Researcher: The target is a heavy-metal-associated domain-containing protein from a Gemmatimonadales bacterium, possibly just one domain of it. Its sequence is: MRKLTLHITGMTCGHCLHAVNSALVEKPGVRLESLRMGRAVVSYDEQAIEPSAIERMIADAGYPATASPADDGAAEEAV

The binder is an antibody Fv, starting from these heavy and light chains: VH: QVQLQQPGADLVRPGVSVKLSCKASGYTFTYSYFNWVKQRPGQGLEWIGMINPYNGRTRLSQKFKDKATLTVDKSSSTAYMQLSSPTSEDSAVYYCARDDGKSVPLDYWGQGTLVTVSA VL: DIVLTQSPASLTVSLGQRATISCRASKSLKRFYGNTLEWYQQKPGQPPKLLIYRASNLASGIPARFSGSGSRTDFTLTINPVEADDVATYYCQQSSNGISTFGGGTKLEIK

Computed backbone of the complex, before any changes:
């Protein structure tokens, strides 16, 4: 399993958090690790799903998302 | 083998809503997304919107927000697009296409339905 | 919405030559995993067929004479060598932020 950070625009309320959480649990191979306003960290099985599809899952919920690697590299991109 | 079956043609009177169908087979219906695309004769492709059949959620282009309504029927593995208040501008071929929901967008397309809005 | 501008609008080449089709995006399509741009071929009376996904990945069953390149806002579909079966209209597409758009298309003809 690998980790992604998702930078999510338009998240301004608790309803937004619920909608994003619901979108992420729809598919096997993705697990939500943390979720806060504007940011989610997920673990995913790279044999089952690619980052481009994870971005589309969140956009499907109405919140455009941009993925980056979550570990030390992702922290640099998040700055 | 993935298939998306669409009726070949539909004749529509102006102002009478029409519902186009796209029947899916050969894959798990709820794990992929349906996309709808318009093409007027001799013109390019226009994206209408998409629907997630797992939860019924849709995204529509701004141009089609008041024209198209996307739905699914899980029990028949069929996606639908309803065109409201058709005019001659709605005369076109309408395609459905699959996004595999994993890595490859729009990998399979239906044959398209020719909608003709008669006077 | 992200506008995709294709050029040229039409193109005539001889069999065996190289065809080059351009797609320019109004915003960067770059992600850390690649660029979110697709290429399709459409022959008259047929639905579009996926050729290239994420700018440079050849779709299943597509011959290696098709290739995609480019990054950010400038993308190219290359057909080399051009064969008679390649007479078609070619479209680029992007799906950033759940809203998709197509380029205007490029018609390829053989002289």
């Amino acid at each position: 399993m690998r980790k992604l950070t998702l930078h999510i625009t338009g998240m301004t309320c608790g309803h937004c958090l619920h909608a994003v959480n619901s979108a992420l649990v729809e598919k096997p191979g993705v697990r939500l690790e943390s979720l806060r306003m504007g940011r989610a960290v997920v673990s995913y099985d790279e044999q089952a799903i690619e980052p481009s599809a994870i971005e589309r899952m969140i956009a499907d919920a109405g919140y455009p998302a941009t993925a980056s690697p979550a570990d030390d590299g992702a922290a640099e991109e998040a700055v | 083998q993935v298939q998306l079956q669409q009726p070949g043609a539909d004749l529509v009177r102006p102002g009478v809503s029409v519902k186009l169908s796209c029947k899916a087979s050969g894959y798990t219906f709820t794990y992929s997304y349906f996309n709808w695309v318009k093409q007027r004769p001799g013109q390019g492709l226009e994206w209408i919107g998409m629907i997630n059949p797992y939860n019924g959620r849709t995204r529509l282009s701004q141009k089609f927000k008041d024209k198209a309504t996307l739905t699914v029927d899980k029990s028949s593995s069929t996606a639908y697009m309803q065109l409201s208040s058709p005019t001659s501008e709605d005369s076109a071929v309408y395609y459905c296409a699959r996004d595999d929901g994993k890595s490859v967008p729009l990998d399979y397309w239906g044959q398209g339905t020719l909608v003709t809005v008669s006077a | 919405d992200i506008v995709l501008t294709q050029s040229p609008a039409s193109l005539t080449v001889s069999l065996g030559q190289r065809a080059t089709i351009s797609c320019r995006a109004s915003k960067s399509l770059k992600r850390f995993y690649g660029n979110t741009l697709e290429w399709y071929q459409q022959k008259p009376g047929q639905p579009p067929k996926l050729l290239i996904y994420r700018a440079s990945n050849l779709a299943s069953g597509i011959p290696a004479r098709f290739s995609g390149s480019g990054s950010r806002t400038d993308f190219t579909l290359t057909i080399n060598p051009v064969e008679a079966d390649d007479v078609a209209t070619y479209y680029c597409q992007q799906s950033s932020n759940g809203i998709s758009t197509f380029g205007g298309g490029t018609k390829l003809e053989i002289k």

Where does it sit?

Modeller: Along the helix running from P51 to A61, reaching the loop before it, the strand after it, and nearby E26 and K27. Antibody residues carry H: or L: and are numbered sequentially along each chain; unprefixed residues are the target's. All structures and outcomes here come from prediction, with no binding measured.

Researcher: Each step modifies the best design so far. What does H:M50K/H:D99Y do?

Modeller: It is strongly disfavored by the calculation, and no reliable pose emerges. H:D99 in CDR-H3 forms a salt bridge with R56 that tyrosine cannot replace, while H:M50 in CDR-H2 only grazes D60. Removing an acid and adding a base probably suits R56 poorly. The starting design stays.

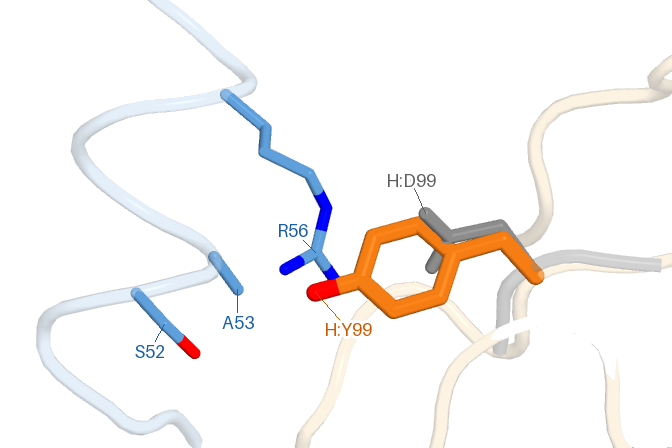
H:D99Y overlaid on the earlier pose near S52, A53 and R56, with the old side chain gray, the new one orange and target residues blue. Only one of the repeated predictions is pictured each time, with dashes for its possible hydrogen bonds; the text counts only contacts that most of the models share.

Researcher: How about H:P105L/L:S100V?

Modeller: Predicted affinity is higher, and both substitutions carry forward. Neither position, in CDR-H3 and CDR-L3 respectively, contacts the target steadily before or after. Elsewhere, H:Y33 now packs against R56, and H:K102 reaches A48 and hydrogen-bonds to the Q47 backbone. The effect may come through loop shape.

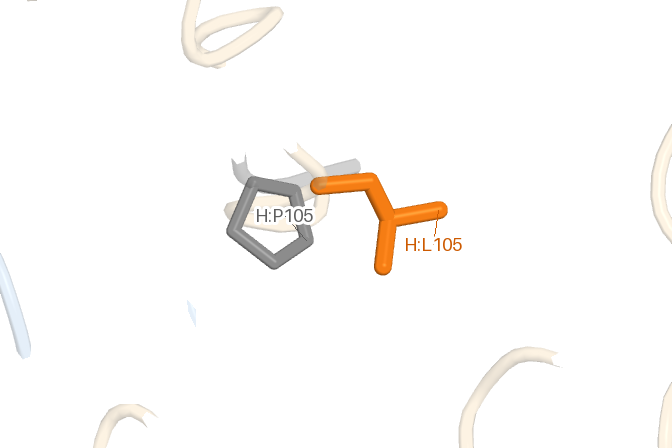
H:P105L, with no target residue close enough to draw.

Researcher: And H:Y54L/H:K102R?

Modeller: Predicted affinity is essentially unchanged, so neither is adopted. Leucine in CDR-H2 rests against E26 as tyrosine does. Arginine in CDR-H3 loses the packing against E50 but keeps the hydrogen bonds to the Q47 and E50 backbones and the contact with A48 and I49. Another long, basic side chain seems acceptable there.

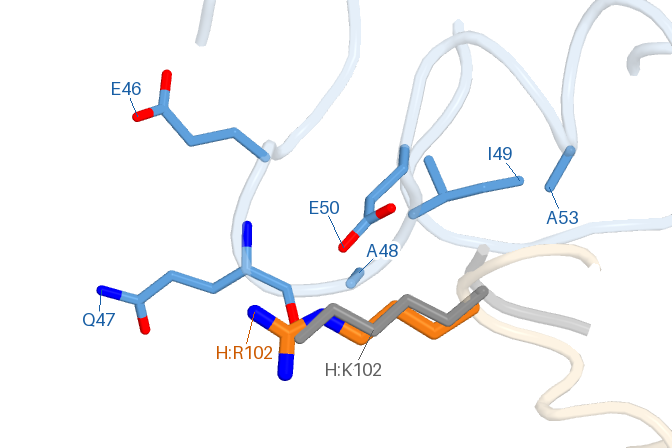
H:K102R beside the target stretch from E46 to E50, and A53.

Researcher: What comes of L:S95N/L:S96N in CDR-L3?

Modeller: The pair outperforms in silico and joins the best design so far. L:S95 only brushes R56, L:S96 has no stable contact, and neither asparagine holds on to the target. Their neighbor L:N97 gains packing against A59, so they may help position the loop.

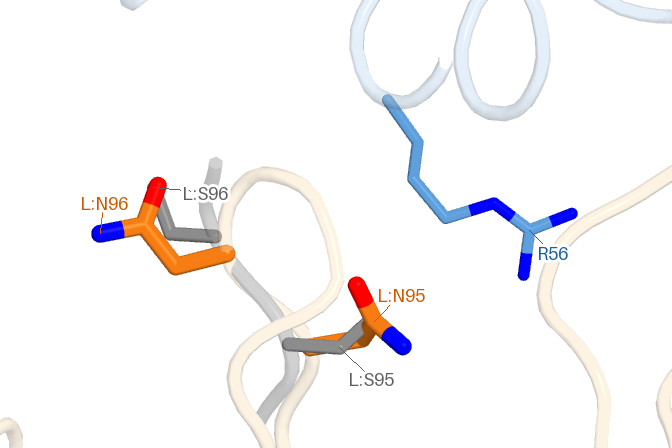
L:S95N and L:S96N with target R56.

Researcher: What about changing a tyrosine in each chain, H:Y33R/L:Y33E?

Modeller: That is predicted to bind far more weakly, without a dependable pose, and is dropped. H:Y33 lies against R56 and D60 and hydrogen-bonds to D60. L:Y33 covers P51, S52 and E55 and hydrogen-bonds to E55. Both rings disappear, and each new charge would sit near a like one, R56 or E55. Either substitution could be responsible.

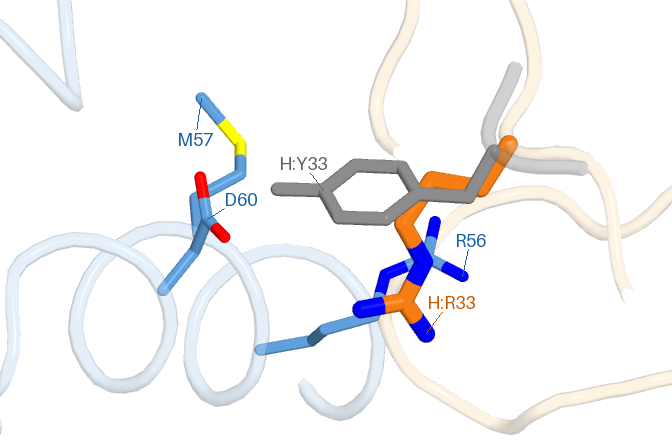
H:Y33R overlaid on the earlier pose, with R56, M57 and D60.

Researcher: How does H:K102L/L:F32Y fare?

Modeller: Predicted affinity is lower, so it is set aside. Leucine keeps the backbone hydrogen bond with E50, but of lysine's packing along Q47 to E50 only I49 remains. In CDR-L1, tyrosine keeps phenylalanine's contacts with P51, A67, S68 and P69 but loses L4. Shorter reach or the added hydroxyl could account for the decline.

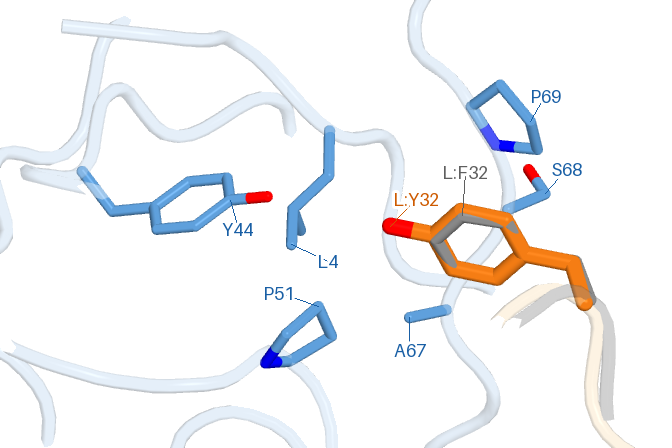
L:F32Y among L4, Y44, P51, A67, S68 and P69.

Researcher: And H:K102Y/L:Y33H?

Modeller: It underperforms badly in silico, with no trustworthy pose, and is not kept. A rigid, neutral ring replaces the flexible lysine lying along Q47 to E50. Histidine is smaller than L:Y33 and may not both cover P51 and S52 and reach E55. Their effects cannot be separated here.

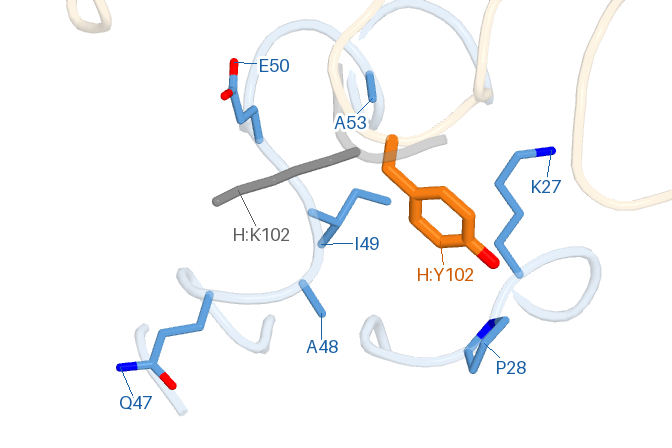
H:K102Y with K27, P28, A53 and the stretch from Q47 to E50.

Researcher: What happens with L:R31M/L:F32E in CDR-L1?

Modeller: The calculation strongly disfavors it and settles on no convincing pose, so we discard it. Methionine cannot reproduce the salt bridge from L:R31 to E55. Glutamate would put a charge on the largely nonpolar patch that L:F32 covers, which is probably costly too.

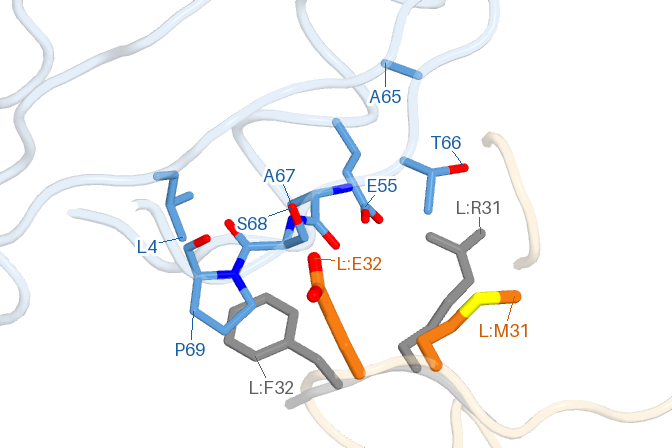
L:R31M and L:F32E overlaid on the earlier pose, near L4, E55 and A65 to P69.

Researcher: What about H:R59F/H:G101W?

Modeller: It is predicted to bind more weakly and is not retained. In CDR-H2, phenylalanine packs against D60, which H:R59 only skims. In CDR-H3, glycine's backbone hydrogen bond to K27 gives way to glancing tryptophan contacts with K27 and A53. H:N55 and H:R57 gain hydrogen bonds to D60, but H:M50 leaves R56. The added bulk may disturb the fit.

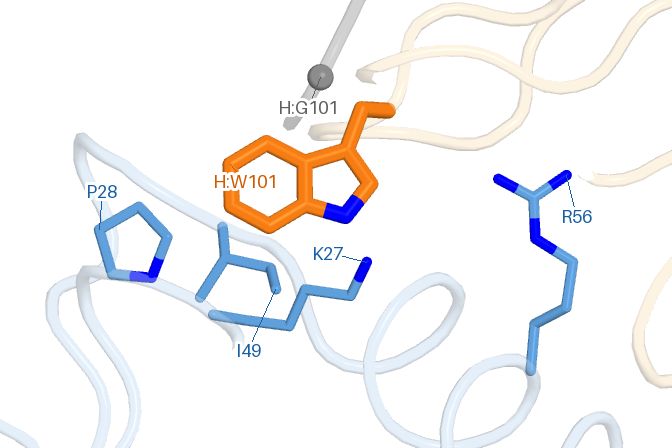
H:G101W with K27, P28, I49 and R56.

Researcher: Back in CDR-L1, how does L:R31K/L:F32V compare?

Modeller: It performs about equally in silico, and the best design so far stands. Lysine preserves the E55 salt bridge. Valine loses L4 and P51 but still meets A67, S68 and P69, while L:Y33 picks up A67 and H:R57 bonds to the D60 backbone. Set against L:R31M/L:F32E, this suggests that a positive charge followed by a nonpolar residue matters more than exact identity.

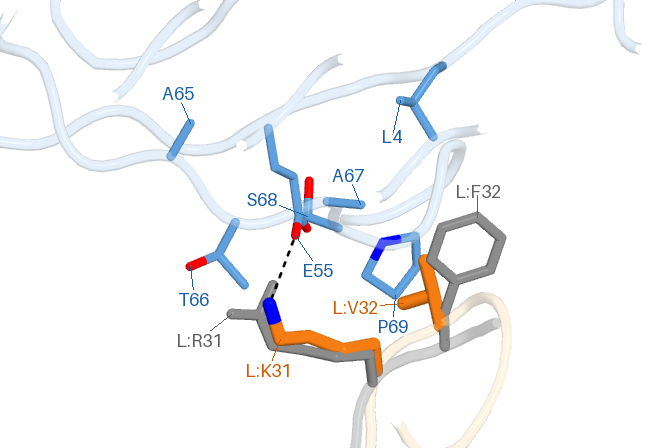
L:R31K and L:F32V near L4, E55 and A65 to P69.

Researcher: And H:R59G/H:D99P?

Modeller: Predicted affinity is much lower, the pose is unreliable, and the pair is rejected. Glycine removes only light contacts with A59 and D60, whereas proline removes the R56 salt bridge and restricts the backbone. The resemblance to the H:D99Y step points toward that aspartate, though it never changes alone.

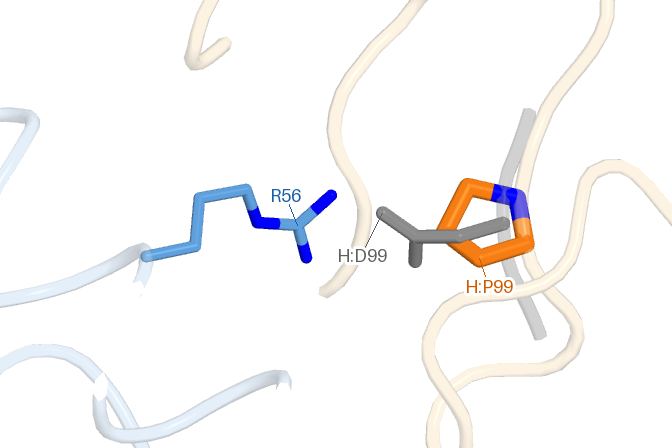
H:D99P overlaid on the earlier pose beside R56.

Researcher: What does H:M50E/H:N52V do in CDR-H2?

Modeller: The calculation shows no clear preference, so neither carries forward. Glutamate turns methionine's packing against R56 into a salt bridge, but sits near the like charge of D60. Valine gives up asparagine's hydrogen bonds to E26 and D60. H:R59 gains a salt bridge with D60 and H:Y31 meets K27, while H:Y33 loses packing against D60. Gains and losses plausibly cancel.

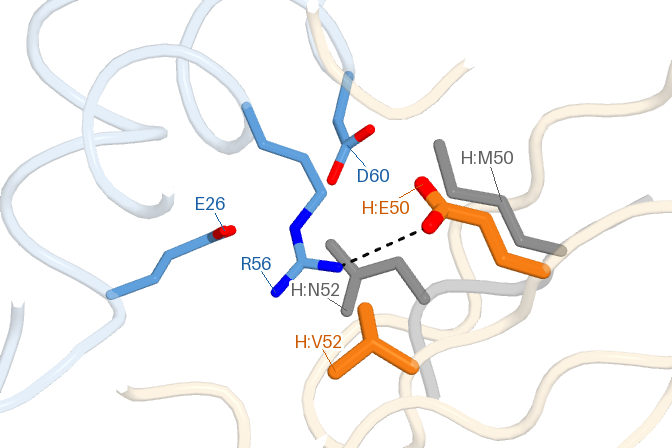
H:M50E and H:N52V with E26, R56 and D60.

Researcher: How about H:K102Y/L:N97S?

Modeller: This underperforms by a wide margin in silico and is dropped. Tyrosine keeps A48, I49 and the E50 backbone bond but loses packing against Q47 and E50, although H:S103 now meets E50. Serine in CDR-L3 loses asparagine's hydrogen bond to the A65 backbone and hardly reaches A59. Both steps containing H:K102Y fare badly, which casts suspicion on it without isolating it.

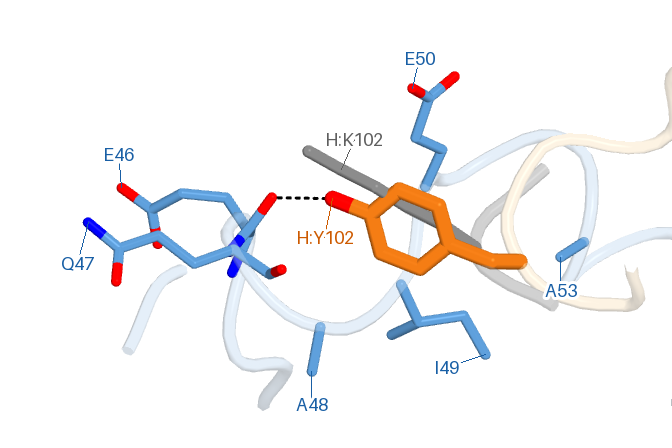
H:K102Y beside E46 to E50, and A53.

Researcher: And H:P53D/L:N35Y?

Modeller: It is predicted to bind more tightly and becomes the best design so far. Neither position, in CDR-H2 and CDR-L1 respectively, has a lasting target contact before or after. H:Y31 gains packing against E26, K27 and M57, while H:N52 loses its hydrogen bonds to E26 and D60 and H:K102 leaves I49. The loops may resettle, but the contacts do not clearly explain the gain.

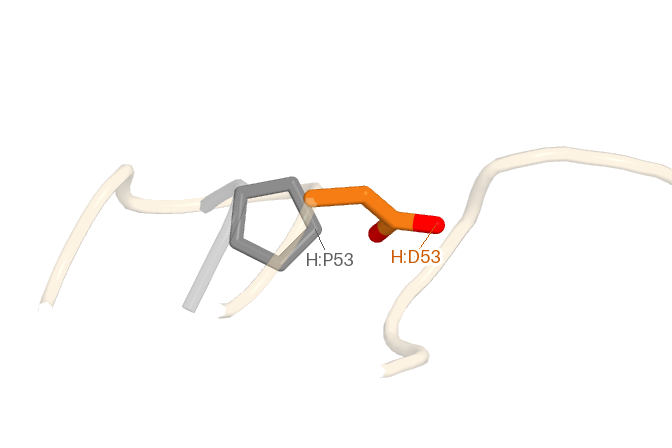
H:P53D, with no target residue near enough to show.

Researcher: What is the result of H:R59L/L:G98K?

Modeller: The calculation disfavors it, and we keep neither. H:R59 by now packs against A59 and forms a salt bridge with D60; leucine merely rests against D60. Lysine in CDR-L3, where glycine just grazes R56, packs along E55, R56 and A59 and pairs with E55. H:R57 also pairs with E26. However, L:N97 loses both A59 and the A65 backbone, so the new contacts apparently fail to repay the old.

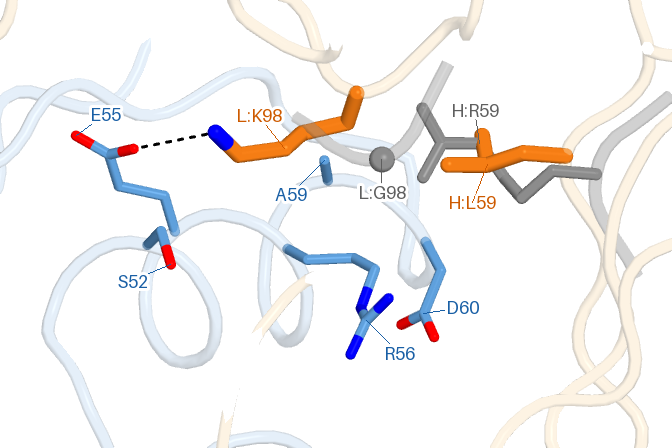
L:G98K and H:R59L with S52, E55, R56, A59 and D60.

Researcher: What about H:R57K/L:R31P?

Modeller: Predicted affinity falls, so the pair is left out. In CDR-H2, H:R57 packs against D60 and A61 and hydrogen-bonds to the D60 backbone; lysine scarcely reaches either. Proline loses the E55 salt bridge, which L:K30 takes over while also engaging A65 and T66. Yet L:F32 loses P51, L:Y33 loses S52 and H:R59 loses A59, suggesting a looser fit along the helix.

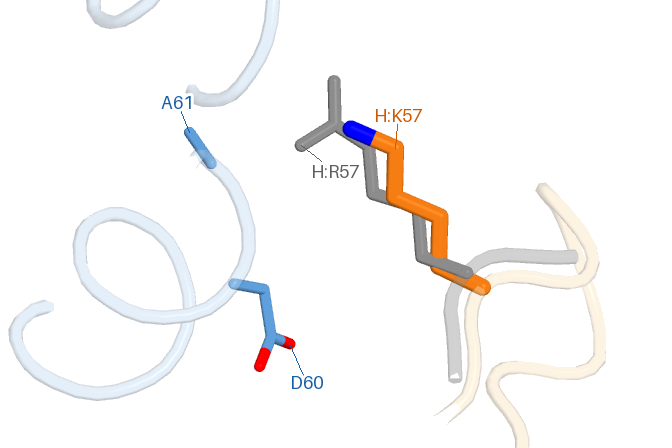
H:R57K beside D60 and A61.

Researcher: How does H:V104Q/L:Y33F do?

Modeller: It underperforms in silico and is not adopted. Glutamine in CDR-H3 keeps valine's packing against S52, A53 and R56 and adds hydrogen bonds to S52 and the A53 backbone. Phenylalanine keeps the ring contacts but cannot hydrogen-bond to E55. The missing hydroxyl may be the cause, or the cost of burying a polar amide.

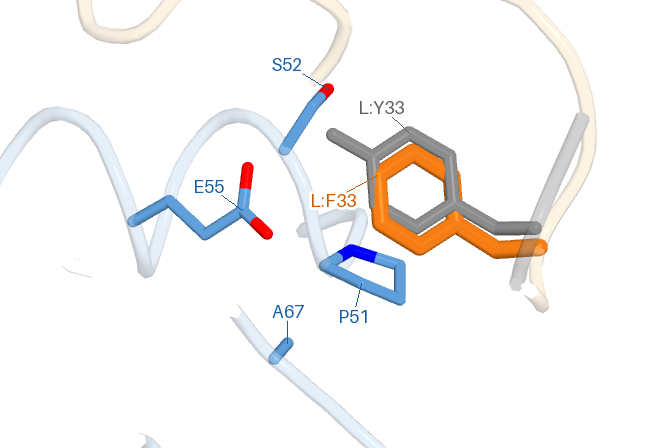
L:Y33F with P51, S52, E55 and A67.

Researcher: And H:S103R/L:R54T?

Modeller: Predicted affinity stays about level, so the best design so far remains. Threonine in CDR-L2 gives up the salt bridge from L:R54 to E50. Arginine in CDR-H3, replacing a serine that only skims the target, forms one with E50 instead. That acid seems able to take its partner from either chain.

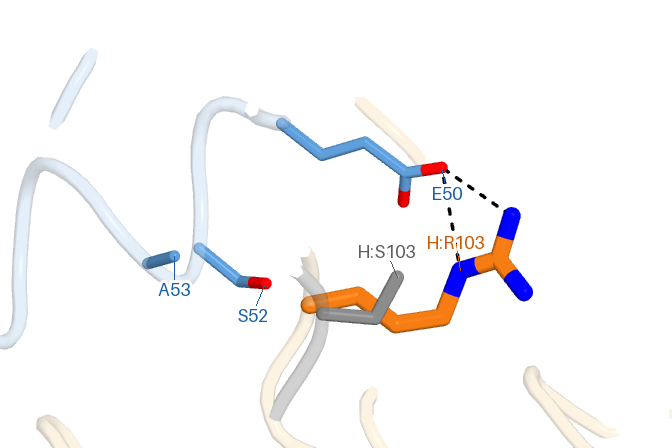
H:S103R with E50, S52 and A53.

Researcher: Which design is best overall?

Modeller: The one combining H:P53D/H:P105L with L:N35Y/L:S95N/L:S96N/L:S100V. It is predicted to bind far more tightly than the start, with a confidently modelled interface. Its sequences are: VH: QVQLQQPGADLVRPGVSVKLSCKASGYTFTYSYFNWVKQRPGQGLEWIGMINDYNGRTRLSQKFKDKATLTVDKSSSTAYMQLSSPTSEDSAVYYCARDDGKSVLLDYWGQGTLVTVSA VL: DIVLTQSPASLTVSLGQRATISCRASKSLKRFYGYTLEWYQQKPGQPPKLLIYRASNLASGIPARFSGSGSRTDFTLTINPVEADDVATYYCQQNNNGIVTFGGGTKLEIK

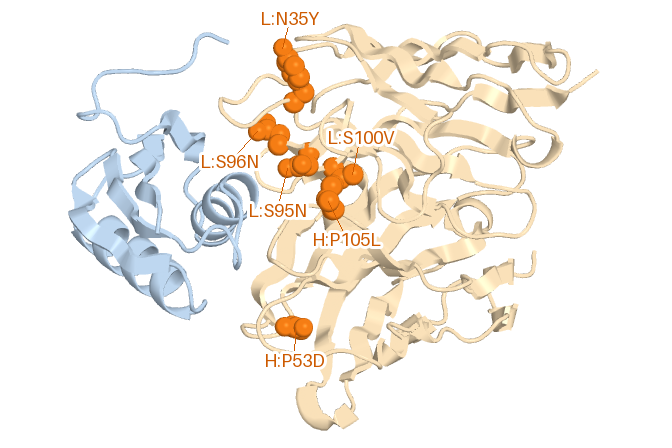
The whole final complex, with the target pale blue, the binder pale orange and side chains that differ from the start as orange spheres.

Researcher: So what does this target want from a binder?

Modeller: The predictions favor matching the charges along the helix: an acid at H:D99 for R56, a basic residue at L:R31 for E55, arginine at H:R59 for D60, and an arginine near E50, supplied here by L:R54. The tyrosines H:Y33 and L:Y33 combine packing with hydrogen bonds to D60 and E55, and H:Y31 covers E26, K27 and M57.

They also favor a long, basic side chain at H:K102 along the loop before the helix, a compact nonpolar one at H:V104, and phenylalanine or valine at L:F32 against A67 to P69. H:R57 and L:N97 supply hydrogen bonds to the target backbone.

The calculation disfavors designs that remove the H:D99 acid, put charges in place of the aromatic contacts, or put rings at H:G101 or H:K102, though paired substitutions leave individual blame uncertain. Extra salt bridges or hydrogen bonds bring no predicted gain when existing ones are sacrificed. Every retained substitution lies at a position without steady target contact, so the predictions favor preserving the contact chemistry while varying the loop residues around it.